The target is the bacterial transcription termination/antitermination protein NusG.

Target sequence: MSKWYAVCTLPGREEKVGLELQNRINSKSMQDVITNVFIPTEEVMEIRRGEKRIVKRNLFPGYILVKMKWSEEGRLLIKETSGTIKFAGSNNEPAPLEDDEVEKILQVVEKRREKPQSKSVFEKGERVKIIEGPFVSLEGIVGELNPEKGKLQVMISIFGRETPVELECWQVESI

Starting antibody Fv, numbered sequentially along each chain: VH: QVQLVQSGAEVKKPGASVKVSCKASGYTDPNYQIHWVRQAPGQGLEWMGEINFLVGIINYNEKFKSRVTMTRDTSTSTVYMELSSLRSEDTAVYYCARRDVYTGFYLWGQGTTVTVSS VL: DIQMTQSPSSLSASVGDRVTITCRASQGISKGLAWYQQKPGKAPKLLIYSASTLYTGVPSRFSGSGSGTDFTFTISSLQPEDIATYYCQQLLPSPRTFGQGTKLEIK

Structure prediction before any mutation:
């Protein structure tokens, strides 16, 4: 049964190590054992001397995620790949990641690569559910809108009081 | 400002377990690591392990792996460290500390004193 | 595991002195090293990360240098409030091991 594992590398070496690992998987015909090599990244807008730049940044510097059937053969392939240090967890019992945790990461990566196309505009009085941030899972009613900045105010109940909370449009979904 | 607030002091008998909590308060990006570091009386700092709050990547110091368990509760922004089969040598102050990968441990909890005695 | 060896284990110096503490890693850790100050009864405080980068709000009399296996921490002009124990820590691979500490006292 395949599970996701984190493999430690030196920060900044993830892409190079990932490519080498993929080459070794292919050359040793191990694709049935190690099915995925994933290096989650995000694009970050930064302003440097008045210029906007998009910079690609690893979400988990020093880690590569692999999906694999746990086996000695697979473990050795990864251990012997140049630039790998060890599996996260313990030496004898690596700690696999929960599938739903990895799926959340995949959704974050896809969401940041592809902007939401259809529901970037909400209406005052619309019911929404908060899907990201400290108020996740709470439901509320859209109040003030600031579409120019991609923000909206959502009225939610906190400690029995209706409280306005400013959110980004991507943090909510219509109910 | 973000801060880390730990659970209160504990007195335990040998063979028992202790579970220390570490709650992040204030606004935080969830992609951070919580590390656990202990310090026995008059001794240096000893790294016990780490957990990434967002994805749950865990690493333990092998010295403790059979006795230490780290967990997180994303809904309450809380991380837990449980140390089982306590011995008198486990008497220490237990700290949680926050790091991102490009910095050191820049934010520390206040510490939790655990005393193991008969 | 990477062992971190600090030297000296203790030292005394006068106000205004230049103080140097060294840290040696058993394996190369590039610049993956941090320095901490710990005062009695308090949690440690980050001073320097990435071997030489001063953490926000840390006085400029503190500095660090080195790469690979040999690292140096310097206080250019010792102040009375610098009485503490200082630790290095490697942060490249897990486990994130600390040095044994250097106790600094004012004469």

All structures and effects described here are model-based predictions, and none has been tested experimentally.

Trial 1 made the CDR-H2 mutation H:N52Y (H: and L: mark the binder's heavy and light chains, and unprefixed residues are the target's). The asparagine had rested against F60, in a target loop. Against the target, the variant was predicted to perform worse than the reference, at this point the starting design. No reliable binding pose emerged, so there were no new contacts to inspect. Stacking a tyrosine on a phenylalanine is plausible chemistry, but the ring may have been too bulky here.

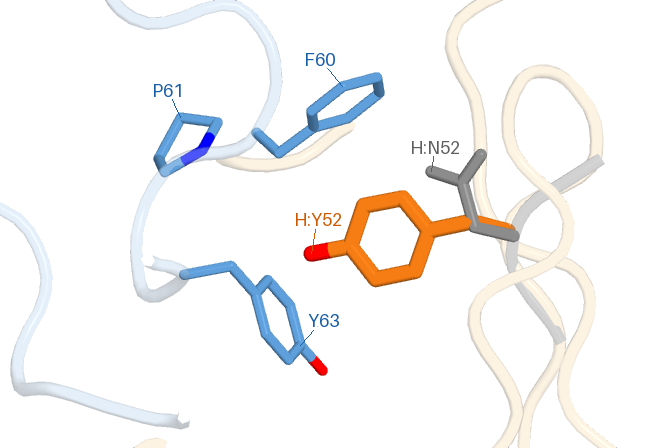
H:N52Y overlaid on the starting pose near F60, P61 and Y63, with the old side chain in gray, the new one in orange and target residues in blue. These views use one predicted model apiece and draw its polar contacts as dashes; the text goes by what most predictions agree on, which may be fewer bonds.

Trial 2 tried H:V55W in the same CDR. The valine sat between F60 and the helix residues E101 and I105. The variant's predicted binding fell far below that of the reference, and its position on the target was uncertain. A small branched side chain already reached both the loop and the helix, so tryptophan probably needed more room than the gap offered.

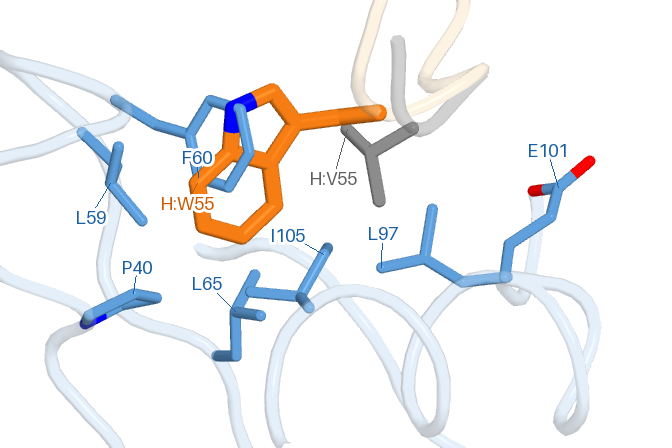
H:V55W overlaid on the starting pose, with F60, L97, E101 and I105 among the surrounding residues.

Trial 3 moved one position along with H:G56P, replacing a glycine that only grazed L97 and E101. The mutation likely made the antibody a tighter binder, and it became part of the reference. The proline packed against E101 and the pose shifted, bringing H:V55 onto L97 and H:Y102 onto R57. In exchange, H:N31 came off F60, H:K65 left S90, and H:N59 lost its hydrogen bond to the G89 backbone. Proline restricts a backbone that glycine leaves flexible, so it may have steadied the loop while adding a little contact surface.

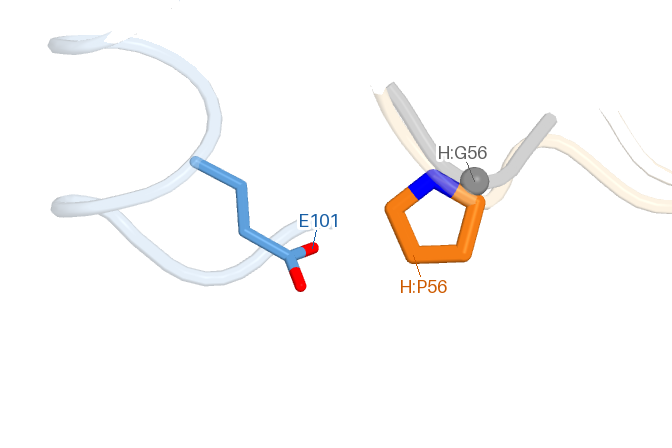
H:G56P beside E101, with the earlier binder overlaid on the variant's pose.

Trial 4 combined H:P56I/I58V with L:Y49S/T56A. The proline lay against E101, H:I58 formed a main-chain hydrogen bond with G89, and neither light-chain residue had a lasting contact. In the model, this variant performed far worse than the reference and could not be placed reliably. Losing the proline's constraint is one possible cause, but the four mutations could not be separated.

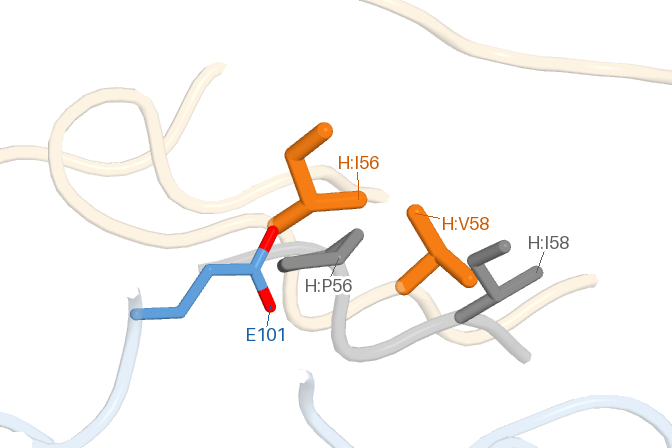
H:P56I and H:I58V, shown with E101.

Trial 5 tested H:V101P in CDR-H3, where the valine touched P61. The variant's computed binding surpassed that of the reference, and the mutation was kept. The proline touched P61 just as the valine had, so new contacts did not account for the gain. A stiffer CDR-H3 or a closer fit between the two rings might have.

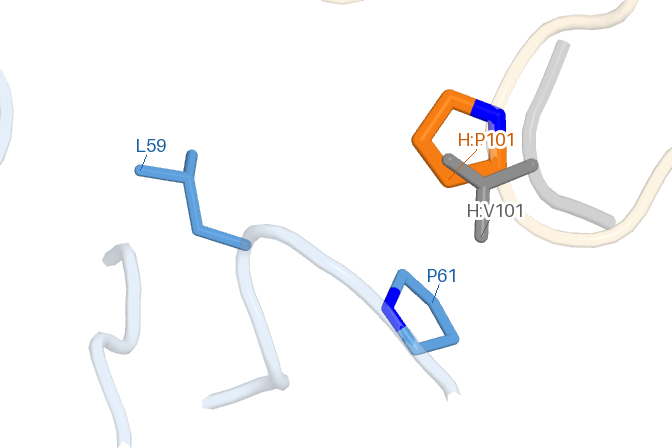
H:V101P next to L59 and P61.

Trial 6 paired H:T103S in CDR-H3 with L:Y55H in CDR-L2. Neither original residue was in steady contact with the target. The pair likely tightened binding relative to the reference, and both were carried forward. The replacements made no steady contacts either, leaving the improvement unexplained and attributable only to the pair.

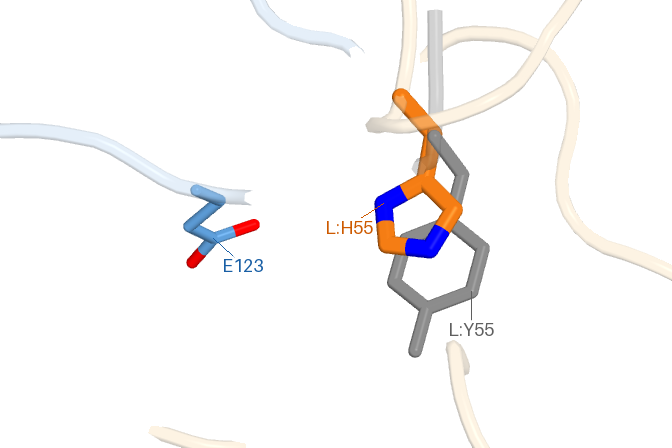
L:Y55H, shown with E123.

Trial 7 introduced H:L54M/V55Q/P56R/P101F. H:L54 had been touching F60 and V108, while H:V55 lay among F60, L97, E101 and I105. The prolines at H:56 and H:101 met E101 and P61, respectively. The variant was predicted to perform far worse than the reference, with no dependable pose. It put a polar amide into a largely hydrophobic site and removed both prolines that had helped individually. Any of these changes could have contributed.

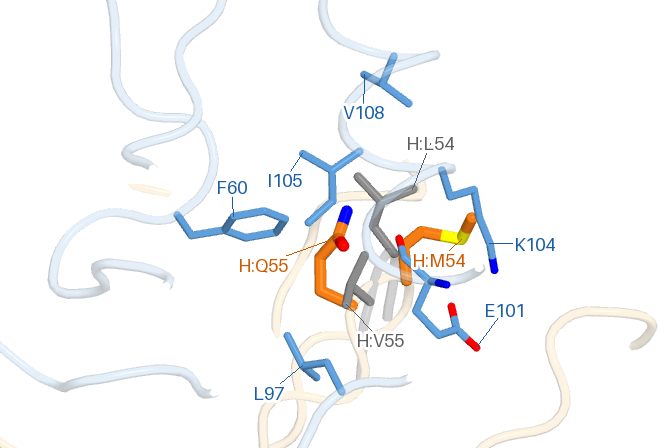
H:L54M and H:V55Q overlaid on the reference pose near F60, L97, E101, I105 and V108.

Trial 8 joined H:D29E/L54E/I58L with L:S94E. H:D29, in CDR-H1, formed a salt bridge with R112, and H:L54 covered F60 and V108. H:I58 had its backbone bond to G89, and L:S94 just brushed K86. Modelled binding was far poorer than for the reference, and no trustworthy complex was obtained. Glutamate at H:54 is a reasonable suspect, because burying a charge against nonpolar residues costs it its hydration, but that mutation was never tested alone.

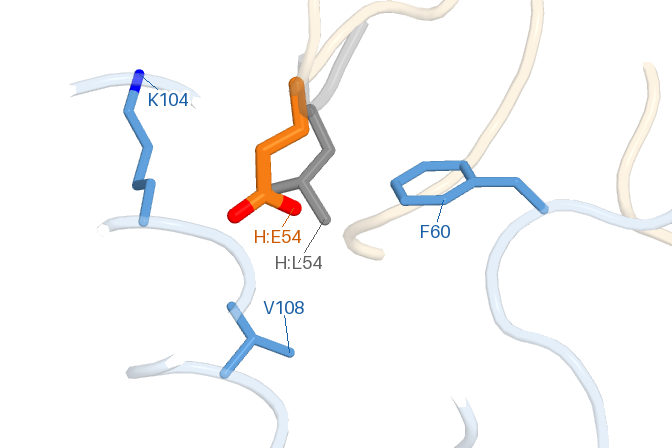
H:L54E overlaid on the reference pose beside F60, K104 and V108.

Trial 9 changed CDR-L1 and CDR-L3 with L:G32Y/P93I. The glycine had no stable contact, and the proline only skimmed L10 and I85. The pair likely made a tighter binder and became the new reference. L:Y32 now lay against P11, whereas L:I93 remained as marginal as its predecessor. Elsewhere, H:N52 packed on F60 and H:Y102 lost a hydrogen bond to the N58 backbone. Aromatic rings pack well on proline, which makes the tyrosine an appealing explanation, although the two mutations share the credit.

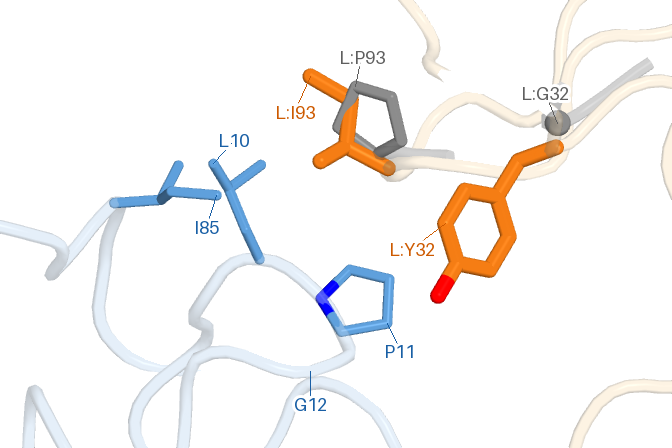
L:G32Y and L:P93I near L10, P11, G12 and I85.

Trial 10 made L:L92M in CDR-L3, where the leucine covered L10 and P11. Against the target, the variant was predicted to perform on par with the reference, so leucine stayed. Methionine kept both contacts, and L:I93 settled onto I85 without an evident benefit. This patch seemed to accept either medium-sized hydrophobic side chain.

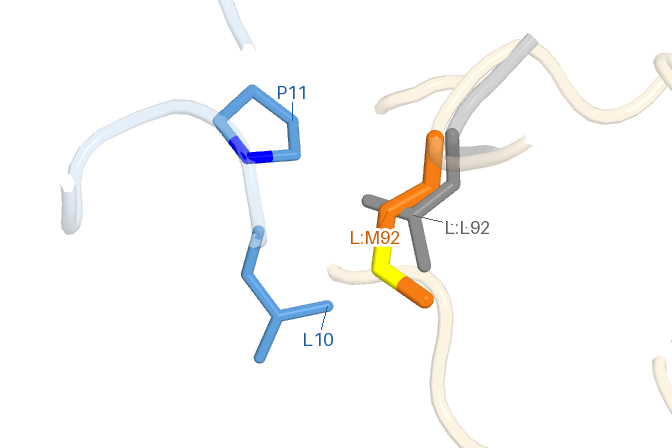
L:L92M against L10 and P11.

Trial 11 tested H:N31Y in CDR-H1. The asparagine was hydrogen-bonded to the backbone of L59. The variant's predicted binding fell short of the reference. The tyrosine packed against L59 and R112 and hydrogen-bonded to R112, but the backbone bond was gone, the pose moved and H:L54 lost touch with F60. The added contacts apparently did not pay for those they displaced.

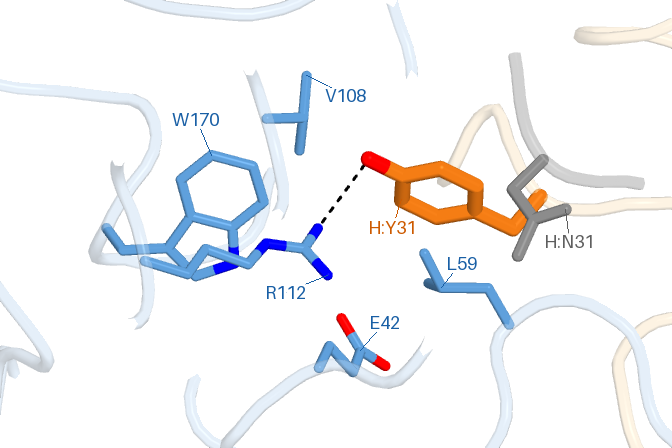
H:N31Y near E42, L59, V108 and R112, with the earlier binder overlaid on the variant's pose.

Trial 12 combined H:N52D/L54F/I57T with L:R96F. H:N52 and H:L54 both touched F60, H:I57 nestled among A6, F60, Y63 and L97, and L:R96 made only glancing contact with Y63. The set likely made a far looser binder than the reference, and its pose was unresolved. A charge beside F60, a bulkier ring at H:54 and a smaller, more polar residue at H:57 could each have disturbed the hydrophobic center of the interface.

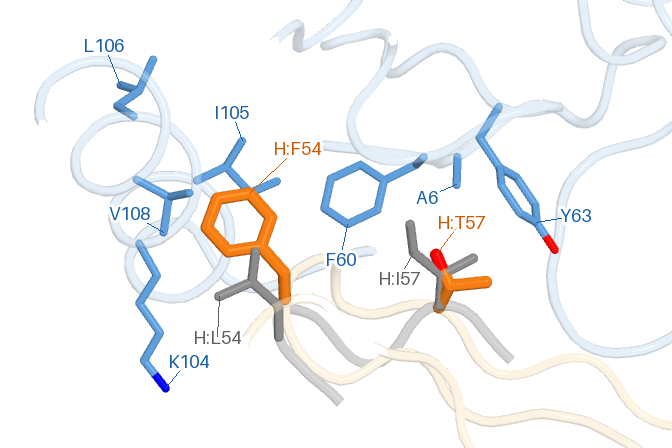
H:L54F and H:I57T overlaid on the reference pose near A6, F60, Y63, I105 and V108.

Trial 13 placed aromatics at four positions with H:N52Y/L54W/P56F and L:Y32F. The first two original residues touched F60, the proline met E101, and L:Y32 lay on P11. The variant was computed to perform far worse than the reference. H:Y52 reached F60 and Y63, while H:W54 sat on K104 and V108 instead of F60. H:F56 made a backbone hydrogen bond to E101, L:F32 stayed on P11, and H:I57 lost L97. Three large rings may have crowded CDR-H2, in line with the earlier single aromatic substitutions there.

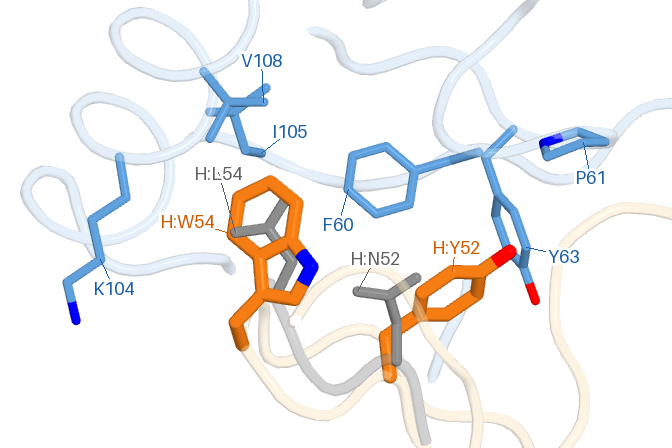
H:N52Y and H:L54W near F60, Y63, K104 and V108.

Trial 14 introduced H:N52Q/D100E/F105K/Y106L. The asparagine touched F60, and the three CDR-H3 residues had no persistent contacts. The variant's modelled binding exceeded that of the reference, and all four mutations were adopted. H:Q52 stayed on F60, H:K105 and H:L106 remained out of contact, and H:Y102 regained its bond to the N58 backbone. However, H:I57 lost F60, and like charges came close at two places, H:E100 with E123 and H:D29 with E42. These mixed changes did not clearly explain the gain, though they suggested that H:52 can hold a slightly longer neutral amide.

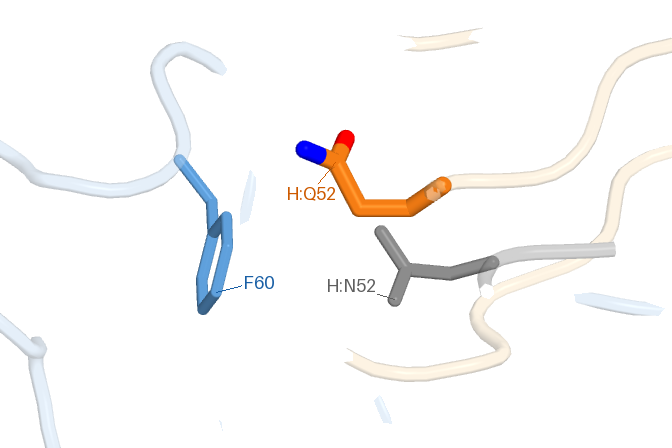
H:N52Q beside F60.

Trial 15 tried H:Y27L/I57P. The CDR-H1 tyrosine had no steady contact, while the isoleucine packed against A6, Y63 and L97. The pair likely loosened binding greatly relative to the reference, and no convincing pose was found. Proline would fill less of that pocket and could distort the backbone next to the H:I58 bond with G89. Losing H:Y27 might also have altered the shape of CDR-H1.

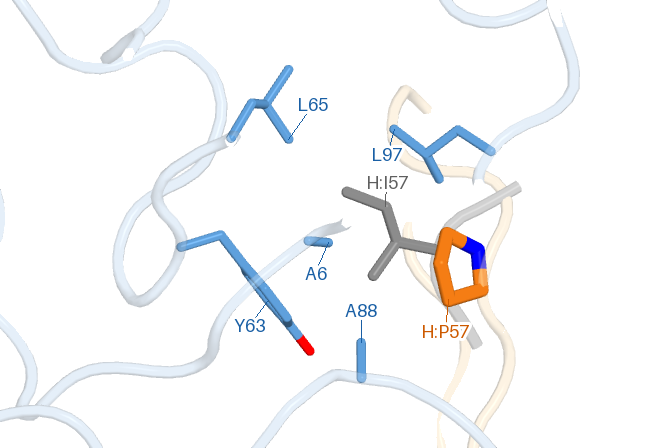
H:I57P near A6, Y63, L65, A88 and L97.

The best design overall came from trial 14 and carried H:N52Q/G56P/D100E/V101P/T103S/F105K/Y106L and L:G32Y/Y55H/P93I. It was predicted to bind far better than the starting design, with a confidently modelled interface.

Final sequence: VH: QVQLVQSGAEVKKPGASVKVSCKASGYTDPNYQIHWVRQAPGQGLEWMGEIQFLVPIINYNEKFKSRVTMTRDTSTSTVYMELSSLRSEDTAVYYCARREPYSGKLLWGQGTTVTVSS VL: DIQMTQSPSSLSASVGDRVTITCRASQGISKYLAWYQQKPGKAPKLLIYSASTLHTGVPSRFSGSGSGTDFTFTISSLQPEDIATYYCQQLLISPRTFGQGTKLEIK

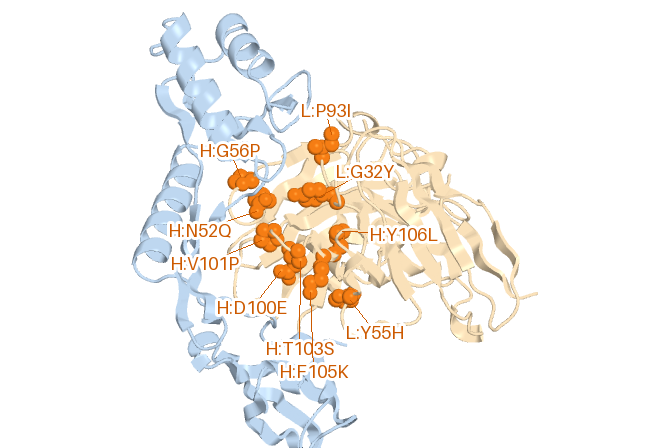
The final complex, with the target in pale blue, the binder in pale orange and side chains that differ from the start as orange spheres.

For this target, the predictions favored compact hydrophobic side chains from CDR-H2: H:L54 and H:V55 on F60 and I105, and H:I57 against A6, Y63 and L97. They also favored a neutral amide at H:52 beside F60, and prolines at H:56 and H:101 against E101 and P61. At the L10/P11 loop, leucine and methionine served about equally at L:92, and the best design added a tyrosine from L:32.

Polar contacts surrounded this core and look worth preserving. H:E50 and H:N59 hydrogen-bonded to Y63, while H:N31, H:Y102, H:I58 and H:N59 bonded to the target backbone at L59, N58 and G89. Salt bridges linked H:D29 to R112 and the framework residue H:R72 to E101.

The predictions most clearly disfavored large aromatics at H:31, H:52 and H:55. On weaker evidence from combined mutations, they also argued against charged or polar residues at H:54, H:55 and H:57, proline at H:57, and replacing either of the added prolines.